The target was a bacterial protein containing a polymerase beta nucleotidyltransferase domain. Its binding site spanned helices, strands and loops, and mixed charged side chains with hydrophobic ones.

Target sequence: MNKAFGLSAQDRKKIISVFQKFPEVERVVIYGSRAKGNYRPASDIDLTIMNRVGWQTFLSIENALDDVLLPYKIDLSIYDQIDNPDLVDHIQRVGTVFYEKESGK

The starting design was a helical minibinder of 75 residues: SIYRRLYRLLDEESQRYAERFLRAYRRGGVSAEASAALYELRRTVRRRIGDDEEAYRLFMQIKHRFKARRLRAEQ

This is the structural model for those sequences.
């Protein structure tokens, strides 16, 4: 089953290409309505980086995502820095791998 | 509070966006207005962040709380 999250293949590839530029990023999970399947066309793209990345790397990723100029709001976080337990529980329940770095590269 | 800690770190322009978010949230909770105001606040905090890592971390905590409540309301 192709998990498209209500996004075109082109738009998914553009977002993934951003993460691929940052070797520190190992795994990104999508959550929220697009992972649940109850999204609207304008729904946020809710992403969380599952591994640790430095502050400057995180800012650079956000800048790169902003520069893709997609017609979506992208909400990026670092999973281990989320201190709201309801949000963590939601991600654990519905989170789906969006990007995972290839091993051996 | 997290809001007051963030507010004290912001310049006057960014404080106006923080006030707009708080007013919108108090008026209508997790609404389109509050969401837009929070997004605008992100942009202003990001613009000034070189040495303001603490400000962005506090903003992220507010964002996470807002997101959690929005997702709950959408159930």
């Amino acid at each position: 089953m192709n998990k498209a999250f209500g996004l075109s293949a082109q738009d998914r590839k553009k977002i993934i290409s951003v993460f691929q530029k940052f070797p520190e990023v190992e795994r990104v999970v999508i959550y929220g309505s697009r992972a649940k399947g109850n999204y609207r066309p304008a729904s946020d793209i809710d992403l969380t980086i599952m591994n640790r990345v430095g502050w400057q790397t995180f800012l650079s990723i956000e800048n790169a995502l902003d520069d893709v100029l997609l017609p979506y709001k992208i909400d990026l976080s670092i999973y281990d820095q989320i201190d709201n337990p309801d949000l963590v529980d939601h991600i654990q329940r519905v989170g789906t791998v969006f990007y995972e770095k290839e091993s051996g590269k | 509070s997290i809001y007051r800690r963030l507010y004290r770190l912001l310049d006057e322009e960014s404080q106006r966006y923080a006030e707009r978010f708080l007013r919108a949230y108090r008026r209508g909770g997790v609404s389109a207005e509050a969401s837009a105001a929070l997004y605008e606040l992100r942009r202003t905090v990001r613009r000034r962040i070189g040495d303001d890592e603490e400000a962005y971390r506090l903003f992220m905590q507010i964002k996470h709380r807002f997101k959690a409540r929005r997702l709950r309301a959408e159930q």

From the binder's third helix, Arg42 and Arg46 reached the region around target Glu62 and Asp66, while Ser35 and Tyr39 met target Lys73. From the fourth helix, Lys63 and Lys67 faced a cluster of target aspartates, Asp44, Asp46 and Asp75. The same helix covered target Trp55, Phe58 and Leu59 at one end and Tyr31, Leu87 and His90 at the other. All structures and effects described here were computed, so each outcome reflects a prediction and not an experiment.

The first variant combined R46N, M60F and K63V, and was expected to reduce affinity greatly. Binder Asn46 offered target Glu62 a hydrogen bond in place of a salt bridge and did not reach Asn63. Binder Val63 lost the lysine's links to target Asp75 and the Leu76 backbone, while the new phenylalanine gave up the packing against target Phe58 and Ser77. Any of these losses could have contributed, and the starting design remained the running best.

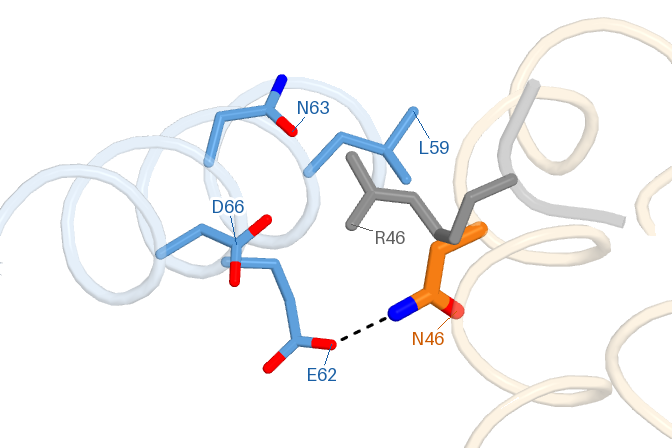
R46N is shown with the old side chain in gray, the new one in orange, and target Leu59, Glu62, Asn63 and Asp66 in blue. The close-ups each come from a single predicted structure, whose polar contacts are dashed; only those that persist from model to model count as bonds in the text.

A36D and G50E together were expected to enhance affinity. Binder Ala36 had made no lasting contact, but the aspartate formed a salt bridge with target Lys73. Binder position 50 stayed clear of the target before and after. The new charge pair was the likelier explanation, although replacing a glycine can also stabilize a helix. Both mutations were carried forward.

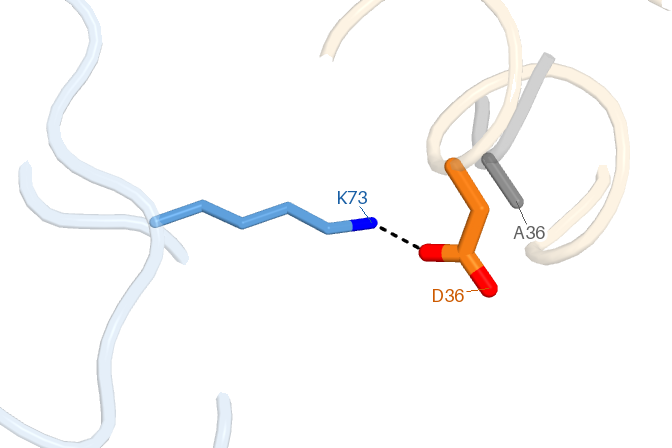
A36D is shown beside target Lys73.

Pairing I49V with L71K was expected to reduce affinity, and neither was kept. The shorter binder Val49 still touched target Leu59 but no longer Trp55. Binder Lys71 lay against target Tyr31, Gly32 and His90 and added a salt bridge to Asp46. That bridge may not have repaid the lost packing or the cost of partly burying a charge.

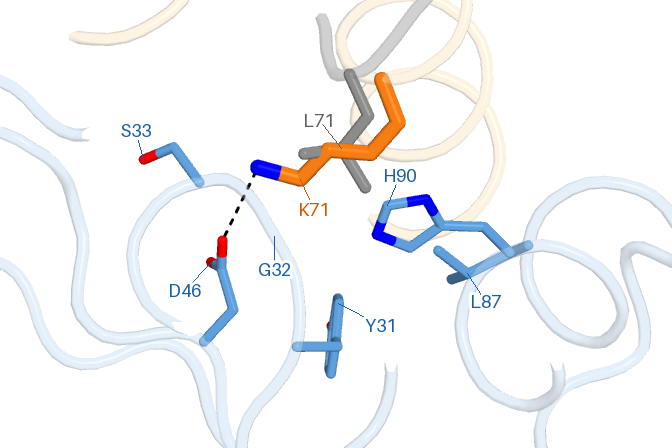
L71K is shown among target Tyr31, Gly32, Asp46 and His90.

The next variant carried Q15K, Y39W and E53R, and was expected to enhance affinity. Where binder Tyr39 had rested on target Lys73 alone, the larger tryptophan ring extended over Ile74 and Asp75 as well. Binder Arg53 leaned on target Trp55 as the glutamate had, and binder position 15 remained outside the interface. Broader aromatic packing plausibly explained the gain, though it was not tested alone. This variant became the running best.

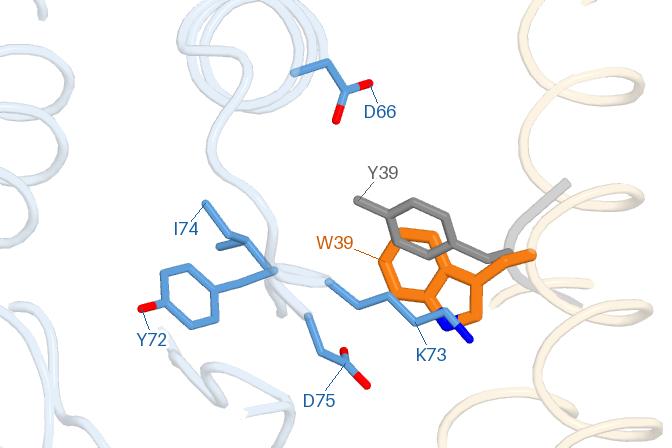
Y39W is shown with target Lys73, Ile74 and Asp75.

With R46L and F59L, affinity was expected to fall sharply. Binder Arg46 had formed a salt bridge with target Glu62 and hydrogen bonds with Asn63 and the Leu59 backbone. Leucine, which has no polar group on its side chain, merely rested against that glutamate. Since binder position 59 made no stable target contact in either form, losing the arginine was the more evident cause. The variant was set aside.

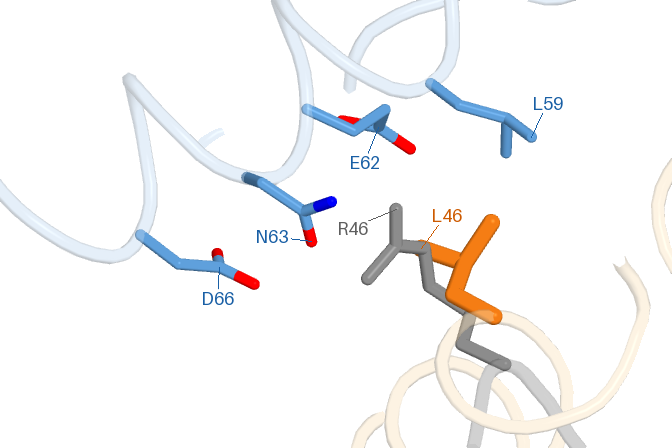
R46L is shown facing target Leu59, Glu62, Asn63 and Asp66.

D36A, R46S and L71A were together expected to reduce affinity substantially, and were discarded. Binder Ala36 could not keep the salt bridge to target Lys73, and binder Ser46 only grazed target Glu62. On the fourth helix, Ala71 retained target His90 but lost Tyr31 and Gly32. Shortening these side chains thinned separate parts of the interface, so the penalty could not be assigned to one of them.

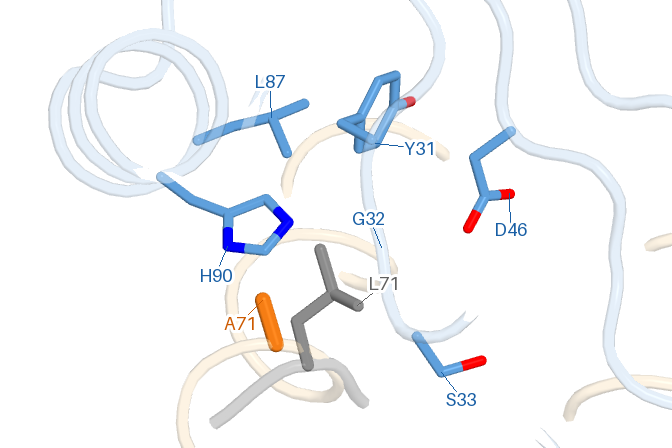
L71A is shown near target Tyr31, Gly32 and His90.

For R42N, I49F and H64L, the prediction was a large reduction in affinity. Binder Arg42 had paired with target Glu62 and Asp66, whereas the short, neutral asparagine hardly reached the glutamate. Binder Phe49 lost hold of target Trp55 and Leu59, while binder Leu64 kept target Ile82 and Leu87 but not Ser77. Other binder arginines took up target Asp66, apparently without making good the losses. The running best was unchanged.

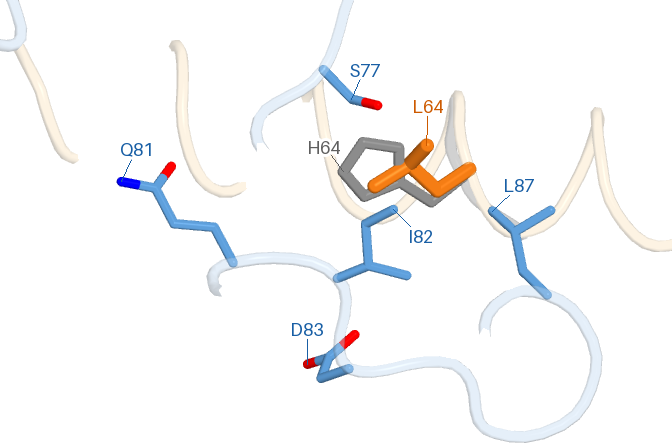
H64L is shown with target Ser77, Ile82 and Leu87.

A variant bearing W39Q and L71T was expected to reduce affinity markedly. Binder Gln39 touched target Lys73 but left Ile74 and Asp75, and binder Thr71 touched target His90 but left Tyr31 and Gly32. Each mutation exchanged a bulky hydrophobic side chain for a smaller, more polar one, suggesting that surface coverage mattered at one or both positions. Neither was retained.

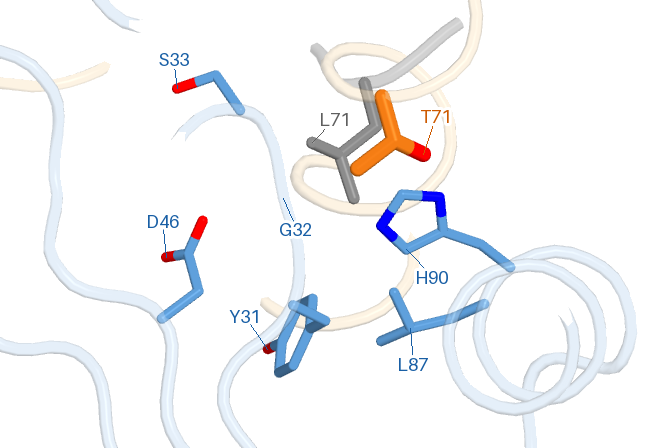
L71T is shown beside target Tyr31, Gly32 and His90.

The combination of W39Y, R53E and K63R was expected to reduce affinity. Binder Tyr39 made a hydrogen bond to the backbone of target Ile74, but its packing shrank to Lys73. Binder Glu53 stayed on target Trp55, and binder Arg63 preserved the lysine's contacts while adding a salt bridge to target Glu62. The added polar contacts perhaps counted for less than the broad face of tryptophan, and the running best stood.

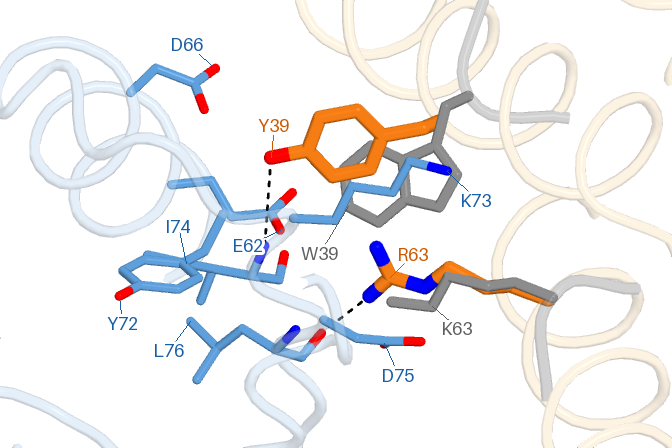
K63R and W39Y are shown with target Glu62, Lys73, Ile74, Asp75 and Leu76.

Introducing I49L, R53L and K67A was expected to lower affinity. Binder Lys67 had placed its positive charge among target Asp44, Asp46 and Asp75, whereas alanine touched only target Leu87. Binder Leu49 lost target Trp55, although binder Leu53 still met that ring. New salt bridges from binder Arg70 to the aspartate cluster may have softened the loss of the lysine, but the variant was not adopted.

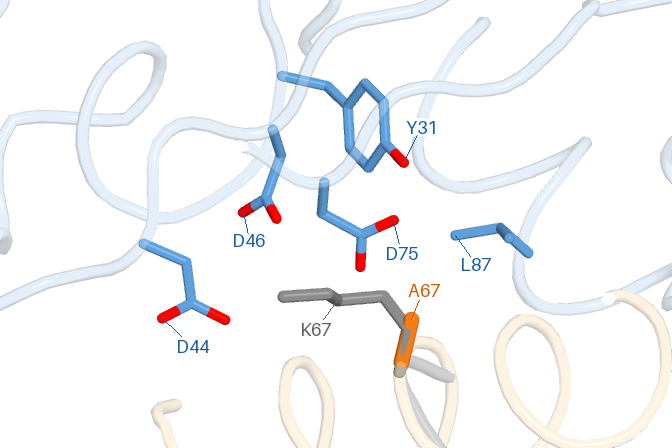
K67A is shown opposite target Asp44, Asp46, Asp75 and Leu87.

H64N with L71Y was expected to leave affinity about the same. Binder Asn64 kept target Leu87 while losing Ser77 and Ile82. Binder Tyr71 covered target Tyr31, Gyl32 and His90 as leucine had, and added packing and a hydrogen bond with target Asp46. Either both mutations were tolerated or their effects cancelled. The running best stayed in place.

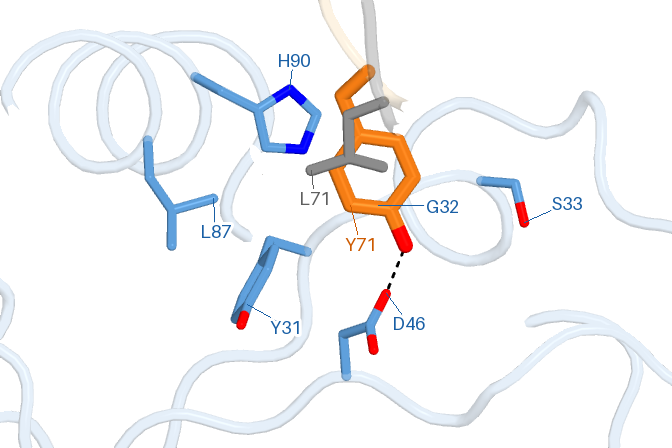
L71Y is shown among target Tyr31, Gly32, Asp46 and His90.

After S35M and M60L, no clear change in affinity was expected. Binder Met35 replaced the serine's hydrogen bond to target Lys73 with nonpolar contact. Binder Leu60 settled against target Trp55, where methionine had lain on Phe58. Each mutation traded one interaction for another, consistent with the even result, and this variant was not carried forward.

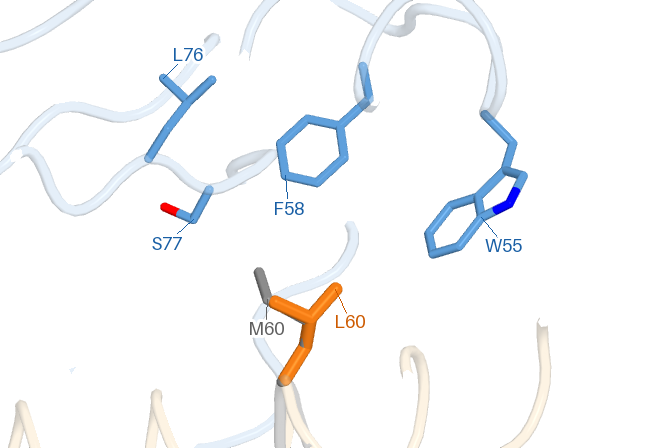
M60L is shown near target Trp55 and Phe58.

R42D and R65Y were expected to reduce affinity severely. Binder Asp42 lost the arginine's salt bridges to target Glu62 and Asp66 and brought a negative charge toward an already acidic surface. Binder position 65 only brushed target Asn84, whether as arginine or tyrosine. Charge reversal was therefore the probable cause, and the pair was dropped.

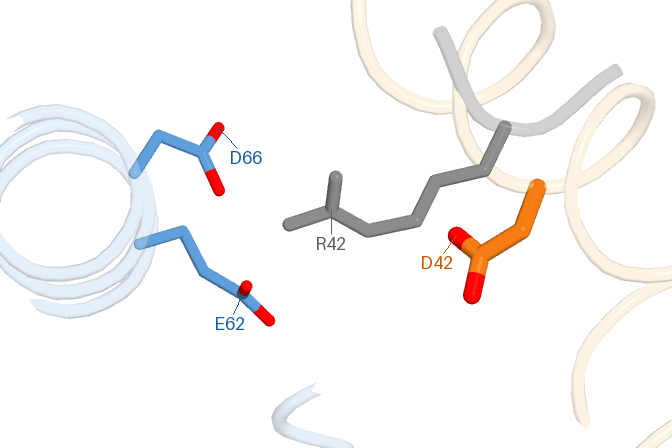
R42D is shown with target Glu62 and Asp66.

The variant containing K63R and K67N was expected to reduce affinity. Binder Arg63 again added a salt bridge to target Glu62. Binder Asn67, however, replaced the lysine's salt bridges across the aspartate cluster with a hydrogen bond to target Asp75. As with alanine, a neutral residue seemed a poorer match for this site, although a cost from K63R could not be excluded. The running best was retained.

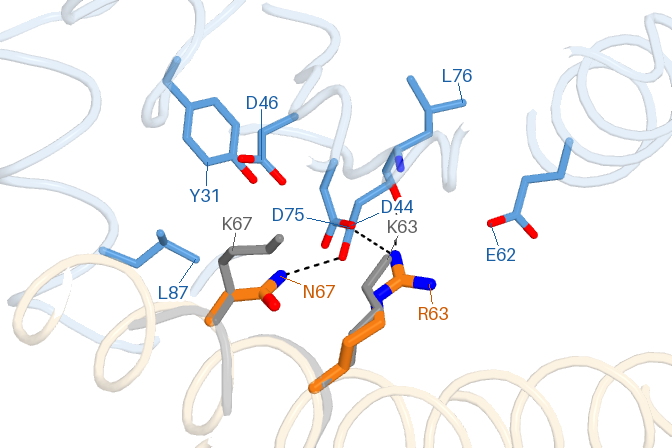
K67N and K63R are shown with target Asp44, Asp46, Glu62, Asp75 and Leu76.

Combining D52N with M60L was expected to enhance affinity, and this variant became the running best. Binder Leu60 again shifted from target Phe58 to Trp55, and binder Arg57 joined it there as binder Ile49 and Arg53 withdrew from the ring. Binder position 52 had no lasting contact in either form. Because M60L had brought no gain alongside S35M, the contacts did not fully explain the result. Removing a negative charge from a binder facing an acidic site may have helped.

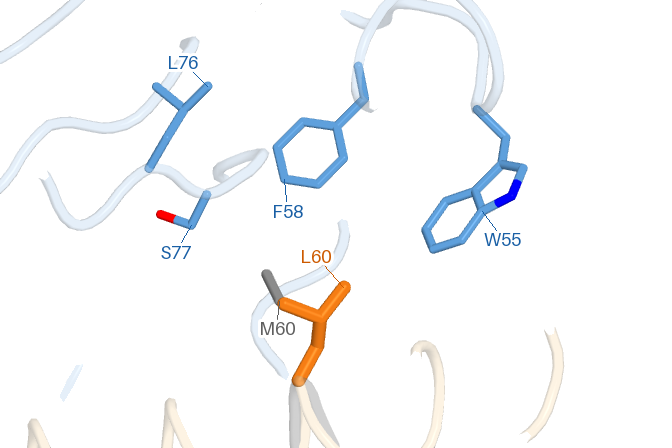
M60L is shown with target Trp55, Phe58, Leu76 and Ser77.

R42H, E50D and H64Q were jointly expected to reduce affinity greatly. Binder His42 made a hydrogen bond to target Glu62 in place of the salt bridges to Glu62 and Asp66. Binder Gln64 kept its packing and gained hydrogen bonds to the backbone of target Gln81 and Asp83, while binder Asp50 stayed off the target. Loss of the arginine again seemed the likeliest cause, and none of the mutations was kept.

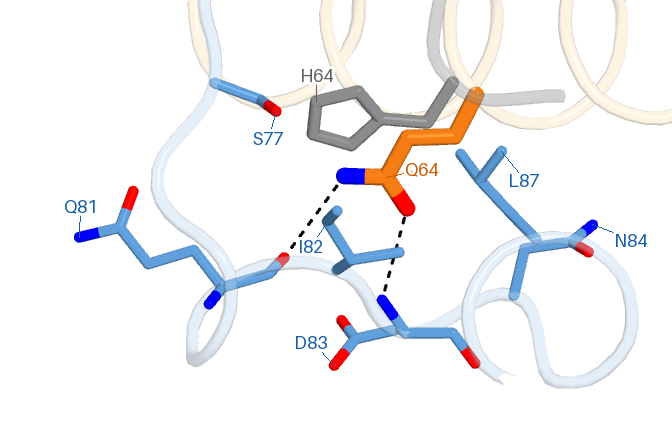
H64Q is shown beside target Gln81, Ile82, Asp83 and Leu87.

With R8P and F59M, a steep reduction in affinity was expected. Neither binder position held a stable contact with the target before or after. Elsewhere, binder Ser35 lost its hydrogen bond to target Lys73, and binder Trp39 slipped off target Ile74 and Asp75. Proline interrupts helical hydrogen bonding, so it may have disturbed the first helix and, through the fold, the binding face. The variant was rejected.

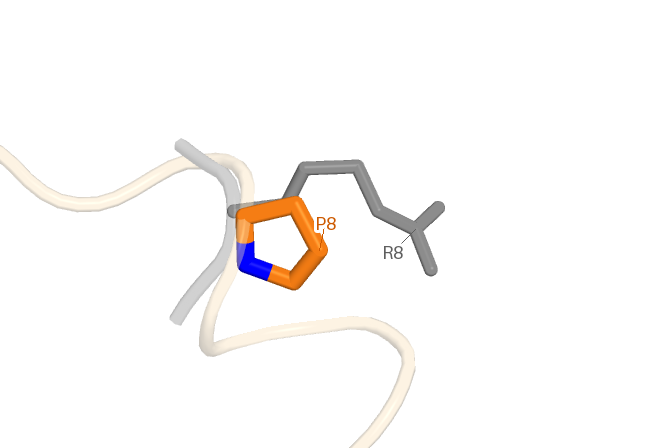
R8P is shown on the binder, with no target residue close enough to be drawn.

The best design overall was the variant that added D52N and M60L to the previously retained Q15K, A36D, Y39W, G50E and E53R. Its interface was predicted with confidence, and it was expected to have much higher affinity than the starting design.

Final sequence: SIYRRLYRLLDEESKRYAERFLRAYRRGGVSAEASDALWELRRTVRRRIEDNREAYRLFLQIKHRFKARRLRAEQ

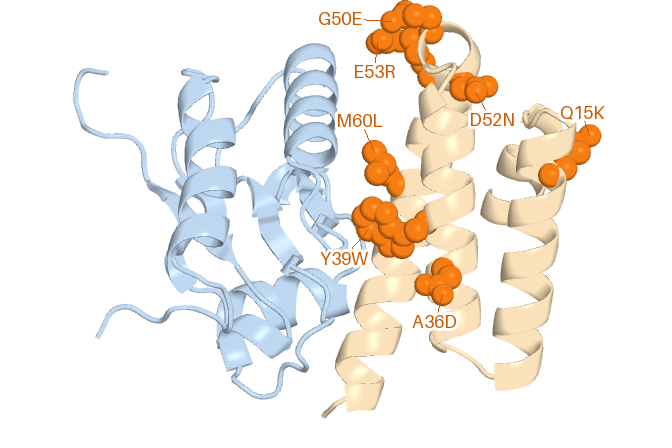
The final complex is shown with the target in pale blue, the binder in pale orange, and side chains that differ from the start as orange spheres.

Taken together, the predictions favored long, positively charged side chains against this target's acidic patches. Binder Arg42 and Arg46 served the region around target Glu62 and Asp66, and every variant that replaced either fared far worse, though always with other mutations present. Lysines at binder positions 63 and 67 suited the aspartate cluster, while an aspartate at binder position 36 complemented target Lys73.

Around these charges, the predictions favored ample hydrophobic packing: binder Trp39 across target Lys73 to Asp75, binder Ile49 on target Leu59, binder Leu60 and the unvaried Tyr56 on target Trp55, and leucine or possibly tyrosine at binder position 71 against target Tyr31 and His90. They argued against neutralizing or reversing the binder's interfacial positive charges, shrinking its side chains at positions 39 and 71, or placing proline in a supporting helix. An extra hydrogen bond or salt bridge did not rescue the variants that gave up these features.